# Side chains at the edge of a Cellulomonas transferase

The target was a transferase from Cellulomonas, possibly a single domain of the enzyme, and the binder was a minibinder of 64 residues.

Target sequence: MTRRTAGRVEFEDEQGQMVRYVRHENGRGPVAPTARVHEGAWLAETAYVEAGAIIGDGSRVGAGSWIDAGAVIGTDVLVDRNVHVGPGTHVGDGARIGAGARLGRDVLVEPRARVEADQVVDDGGRVRRRSSGYGMAA

Starting binder: QPPDYEVVILPGYIFILFNGRLHIFPVRVYDEDGADDADDADYAAEYLILFQIILHRLREKAEQ

A model of the two together, with the target as the first chain:
Amino acid sequence: MTRRTAGRVEFEDEQGQMVRYVRHENGRGPVAPTARVHEGAWLAETAYVEAGAIIGDGSRVGAGSWIDAGAVIGTDVLVDRNVHVGPGTHVGDGARIGAGARLGRDVLVEPRARVEADQVVDDGGRVRRRSSGYGMAA
Amino acid sequence: QPPDYEVVILPGYIFILFNGRLHIFPVRVYDEDGADDADDADYAAEYLILFQIILHRLREKAEQ
């Protein structure tokens, strides 16, 4: 028996404006009409993407995560489950965002950087790619 | 810490008590052929998604 899915959902905000979401083909996550989610990106059914956000090719957004207004997710990014990516935040190509992480407004995550599970990055913060350690065993 | 909200979900509406104020959000859910069917229990997951979205938006506004 196939689970029913709505084709479109909407609510009326307190200013009387309709806020609408349509499901993304790859994974069926809800996407606001002005967001741009690459067809090669995967959105879990319970992840959602707000207006103006951009998600690049090859990226994946895990269950329960939300990509807030105007956030930019690059290519080949892994956003794990239950992540909040705040408004205007930029996540560089190849970055990995651990489960439960919370990125504030206007955060910059450098390409291939890692944000730890449950890490909180305050508004305007930066997450640098960790230096490659090349350790020499003694 | 206690939740900063209370919520009631009814067919066609989401009511949220947040920061001492009652917020009322009319909701519509359309099946694949476009018919409005907000009373259909098969759409409970869609209501929960919308509730999550609305709550996130309320919290964001409160932080401004």

The site centered on a target strand running from G7 to D13, together with its flanking loops and a neighboring surface that included Y21, R23, Y48 and W66. Strand 3 of the starting binder paired with this strand through backbone hydrogen bonds, while binder helix 1 lay across the adjoining side chains. Every structure and outcome described here was computed, and none was measured.

## The helix and the flanks of the paired strand

The first mutant, I to T at position 53, was a large predicted loss against the starting design. In helix 1, I53 had rested against the target's Y21 and Y48, but with threonine the complex could not be modelled reliably. A shorter, more polar side chain probably covered these aromatic rings poorly.

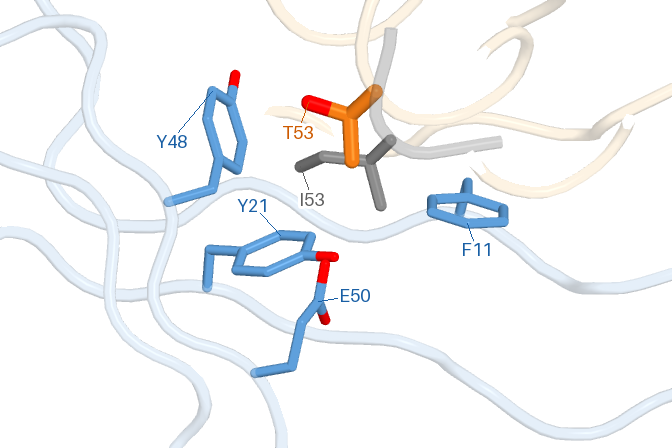
I to T at position 53, with the old side chain in gray, the new one in orange and target residues F11, Y21, Y48 and E50 in blue. Only one of the repeated predictions is pictured each time, with dashes for its possible hydrogen bonds; the text counts only contacts that most of the models share.

Changing E to D at position 32 made no appreciable predicted difference. In the loop after strand 3, the glutamate had only grazed target T5 and G7. Aspartate formed a hydrogen bond to the G7 backbone and a salt bridge with target R28, though exposure to water may have limited their value. The starting design remained the running best.

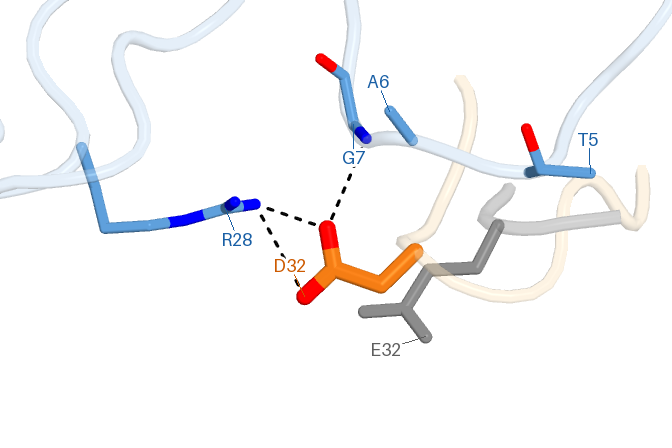
E to D at position 32, near target T5, G7 and R28.

The mutation F to M at position 25 was predicted to destabilize the complex and was dropped. From strand 3, the phenyl ring had spanned target F11, D13 and E14, whereas methionine reached only E14. A flexible chain seemed a poor substitute for a broad, flat ring.

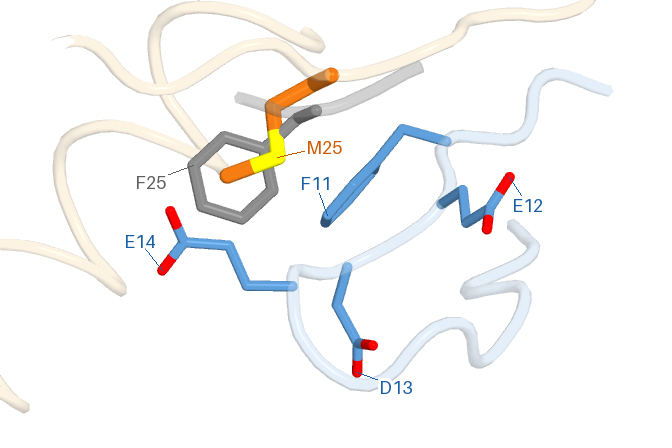
F to M at position 25, beside target F11, D13 and E14.

## Strand 3 against target V9 and F11

With V to F at position 29 came a predicted gain, and this mutant became the running best. Both side chains lay against target V9. Elsewhere, binder V27 gained contact with target F11, while binder R28 stopped packing against target E10. The larger residue may have filled the space near V9 more fully and settled the strand toward F11.

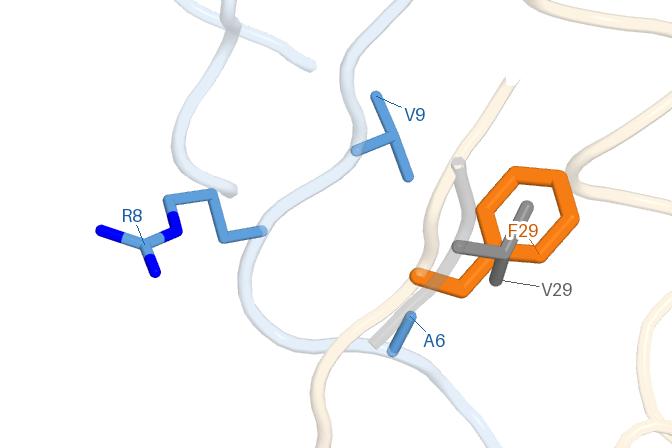
V to F at position 29, near target A6, R8 and V9.

Next, H replaced V at position 27, at a large predicted loss. The valine had leaned on target F11, and the histidine mutant gave no dependable binding arrangement. A bulkier, polar ring probably fitted badly into this nonpolar contact.

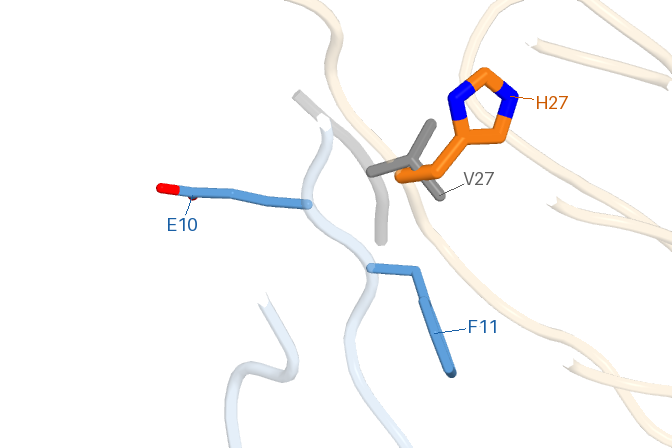
V to H at position 27, beside target E10 and F11.

The mutant with F to E at position 25 was predicted to destabilize the complex severely, and its placement on the target was uncertain. It gave up the ring that had covered target F11, D13 and E14, as methionine had. It also introduced a negative charge beside those acidic residues, which may explain the greater loss.

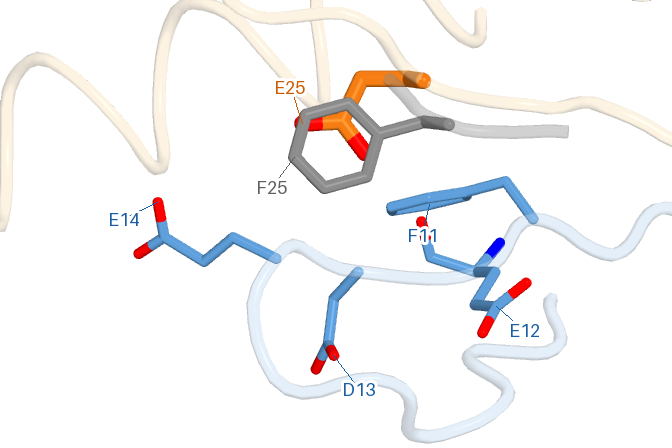
F to E at position 25, beside target F11, D13 and E14.

## The helix near target R23, and strands 1 and 3

Shortening E to D at position 46 was predicted to stabilize the complex, giving a new running best that carried F29 and D46. In helix 1, the glutamate had touched target A6 and V9, hydrogen-bonded to the A6 backbone and formed a salt bridge with R23. Aspartate kept all of this and added contact with T5. The shorter chain may have held the same partners more snugly, with less flexibility to lose on binding.

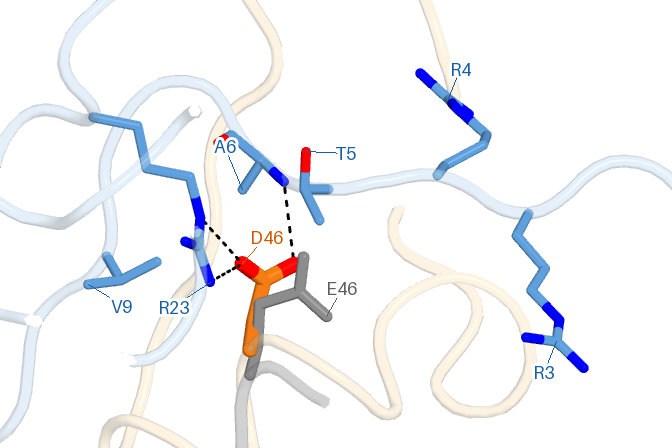
E to D at position 46, among target T5, A6, V9 and R23.

The mutation L to E at position 10 was neutral in the prediction and was not retained. Neither side chain on strand 1 made lasting contact with the target, so the new charge had no evident partner there to attract or repel.

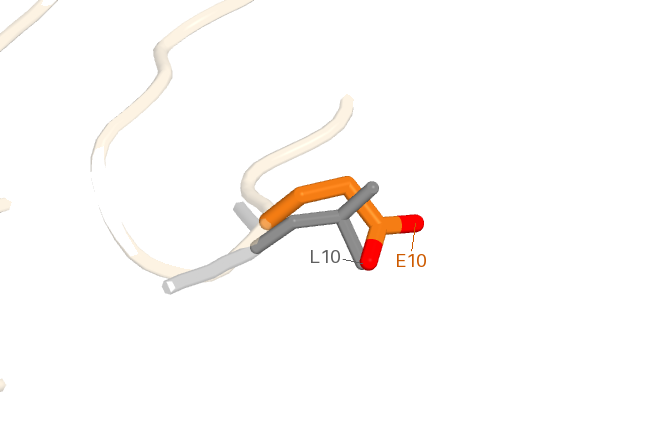
L to E at position 10, with no target residue close enough to be drawn.

Exchanging F for Y at position 25 left predicted stability about level, and phenylalanine stayed. Tyrosine preserved the contacts with target F11, D13 and E14, while binder H56 regained its starting hydrogen bond and packing with target Y48. Set beside methionine and glutamate, this result suggested that the aromatic ring mattered and an added hydroxyl was tolerated.

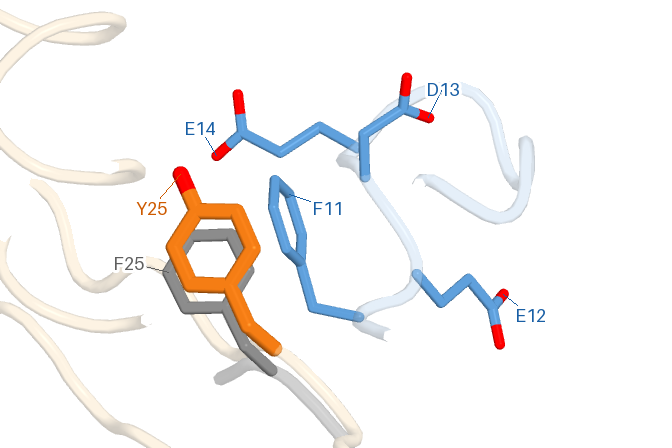
F to Y at position 25, beside target F11, D13 and E14.

A large predicted loss followed V to N at position 27. Where valine had met target F11, asparagine left the binder without a well-defined position. Because asparagine is fairly close to valine in size, polarity looked like a problem it shared with histidine. Losing valine's strong preference for strands may also have contributed in both mutants.

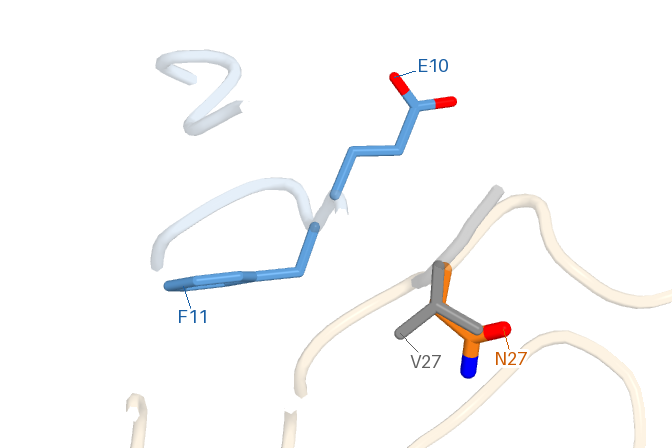
V to N at position 27, beside target E10 and F11.

## Charged positions on the helix and the preceding loop

For R to N at position 57, the predicted stability hardly moved, and arginine was kept. This helix residue had lain against target F11, hydrogen-bonded to Y21 and paired with E50, whereas asparagine only brushed F11. The contacts did not explain why so much could be removed at so little cost.

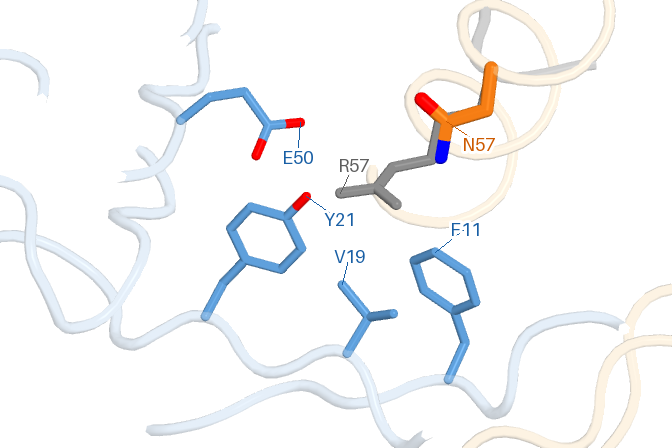
R to N at position 57, near target F11, Y21 and E50.

The charge reversal D to K at position 46 was predicted to destabilize the complex greatly. Lysine kept none of the aspartate's contacts with target T5, A6, V9 and R23. Binder E32 also lost its salt bridge to target R28, and binder Y43 lost contact with target A6. A long, positive side chain was probably repelled by R23 and could not accept the backbone hydrogen bond, unsettling this end of the interface.

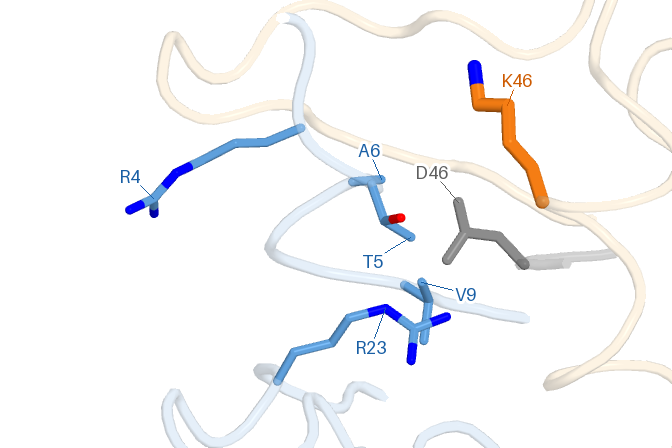
D to K at position 46, near target T5, A6, V9 and R23.

Lengthening D to E at position 36 produced neither a predicted gain nor a loss. This loop position had no persistent target partner with either acid. A hydrogen bond appeared between binder Y43 and target R4, but the running best was unchanged.

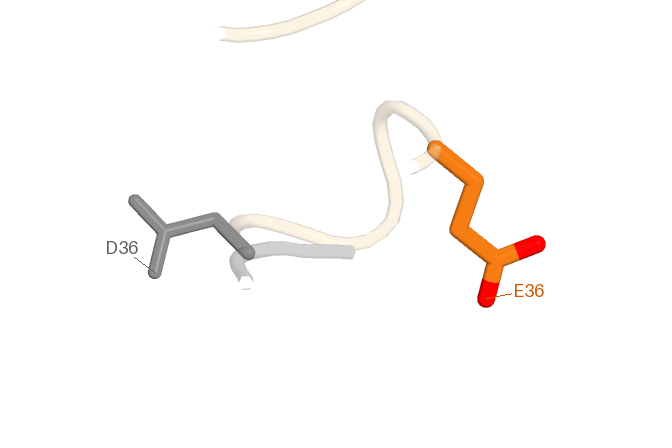
D to E at position 36, with the old binder laid onto the new pose and no target residue close enough to be drawn.

## The margins of the helix

The mutant with A to M at position 45 was predicted to be about as stable as the running best, which stood. Alanine had made glancing contact with target T5, R23 and E45, and methionine extended to lie along target T5, E45 and T46. These polar neighbors presumably offered little reward for extra nonpolar surface.

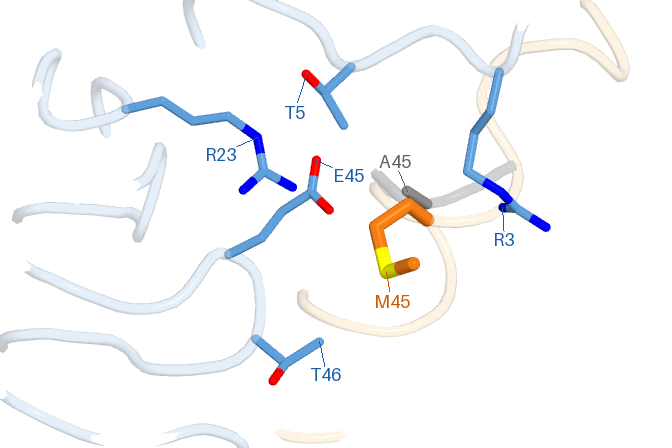
A to M at position 45, near target T5, R23, E45 and T46.

Near the end of the helix, K to S at position 61 had no clear predicted effect and was set aside. Lysine had only skimmed target Q15, and serine made no sustained contact. So marginal an interaction was apparently dispensable.

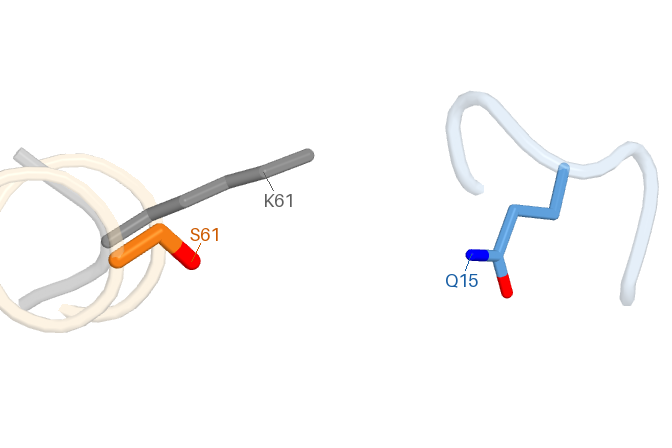
K to S at position 61, near target Q15.

## Around target E10 and F11

Replacing R with D at binder position 28 was also predicted to be neutral, so arginine remained. The backbone hydrogen bond to target E10 persisted, and aspartate lay against E10 despite their like charges. Binder H56 again picked up its hydrogen bond and packing with target Y48. Position 28 seemed to contribute chiefly through its backbone, with water perhaps softening the repulsion.

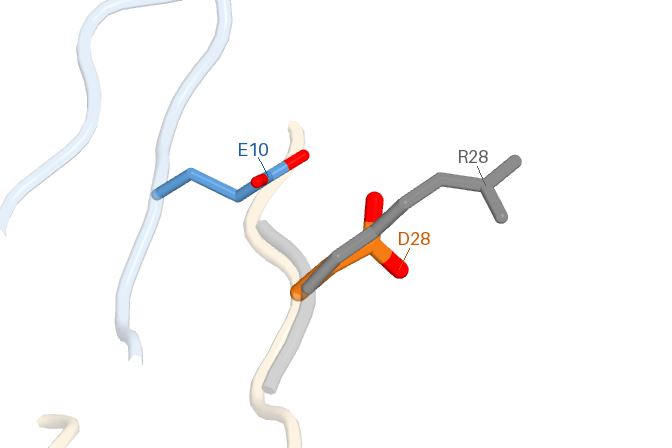
R to D at binder position 28, beside target E10.

Enlarging I to F at position 54 brought a large predicted loss. Isoleucine had pressed against target F11 from the helix, but no trustworthy complex emerged with phenylalanine. Since both residues are hydrophobic, shape was the likelier cause, with the rigid ring perhaps crowding F11 or the binder's own core.

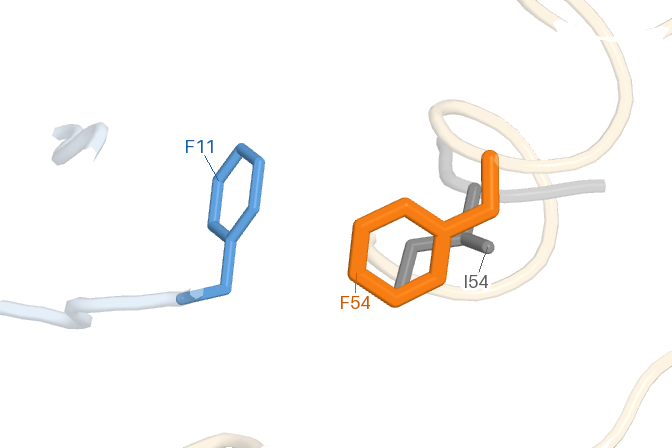
I to F at position 54, beside target F11.

The mutation Y to W at position 30 left the predicted stability essentially unchanged and was not adopted. Tryptophan kept the backbone hydrogen bonds to target G7 and R8 and, like tyrosine, lay along R8 and E10. Binder L50 gained contact with target E10. Either ring appeared adequate to cover those long side chains.

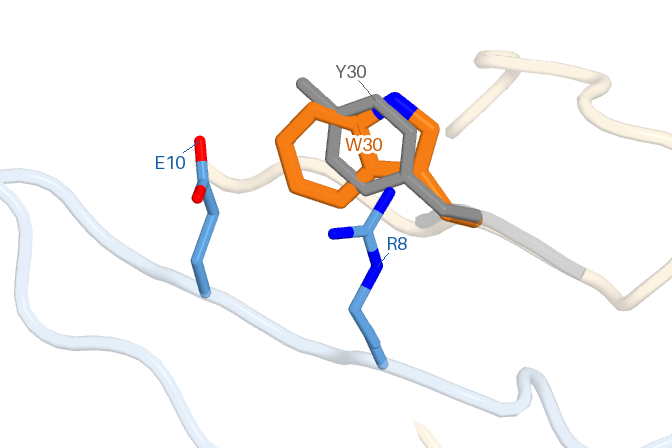
Y to W at position 30, beside target R8 and E10.

## The complex as a whole

The best design overall carried V to F at position 29 and E to D at position 46. Together they gave a large predicted gain over the start, and the interface was modelled with confidence.

Final binder: QPPDYEVVILPGYIFILFNGRLHIFPVRFYDEDGADDADDADYAADYLILFQIILHRLREKAEQ

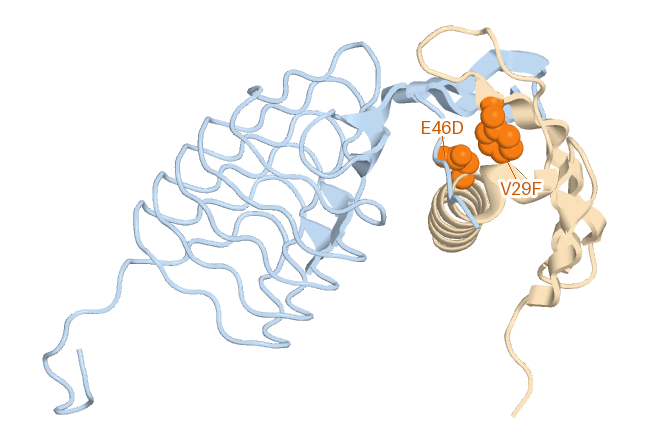
The final complex, with the target in pale blue, the binder in pale orange and the side chains that differ from the start as orange spheres.

## What the target wants from a binder

The predictions favored a paired strand supported by closely fitted nonpolar side chains. Binder positions 26, 28 and 30 supplied backbone hydrogen bonds to target E12, E10, G7 and R8. Around target F11, the favored residues were F or Y at binder position 25, V at 27 and I at 54. Phenylalanine was preferred to valine at 29, against target V9, and isoleucine to threonine at 53, against target Y21 and Y48. Position 46 called for an acid, preferably aspartate, to engage the target's A6 backbone and R23.

The changes to avoid, by these predictions, were loss of the ring at 25, especially to an acid, polar residues at 27 or 53, an aromatic ring at 54 and a positive charge at 46. Binder positions 10, 28, 30, 32, 36, 45, 57 and 61 tolerated the substitutions tried, and new contacts at the margins did not by themselves bring a predicted gain.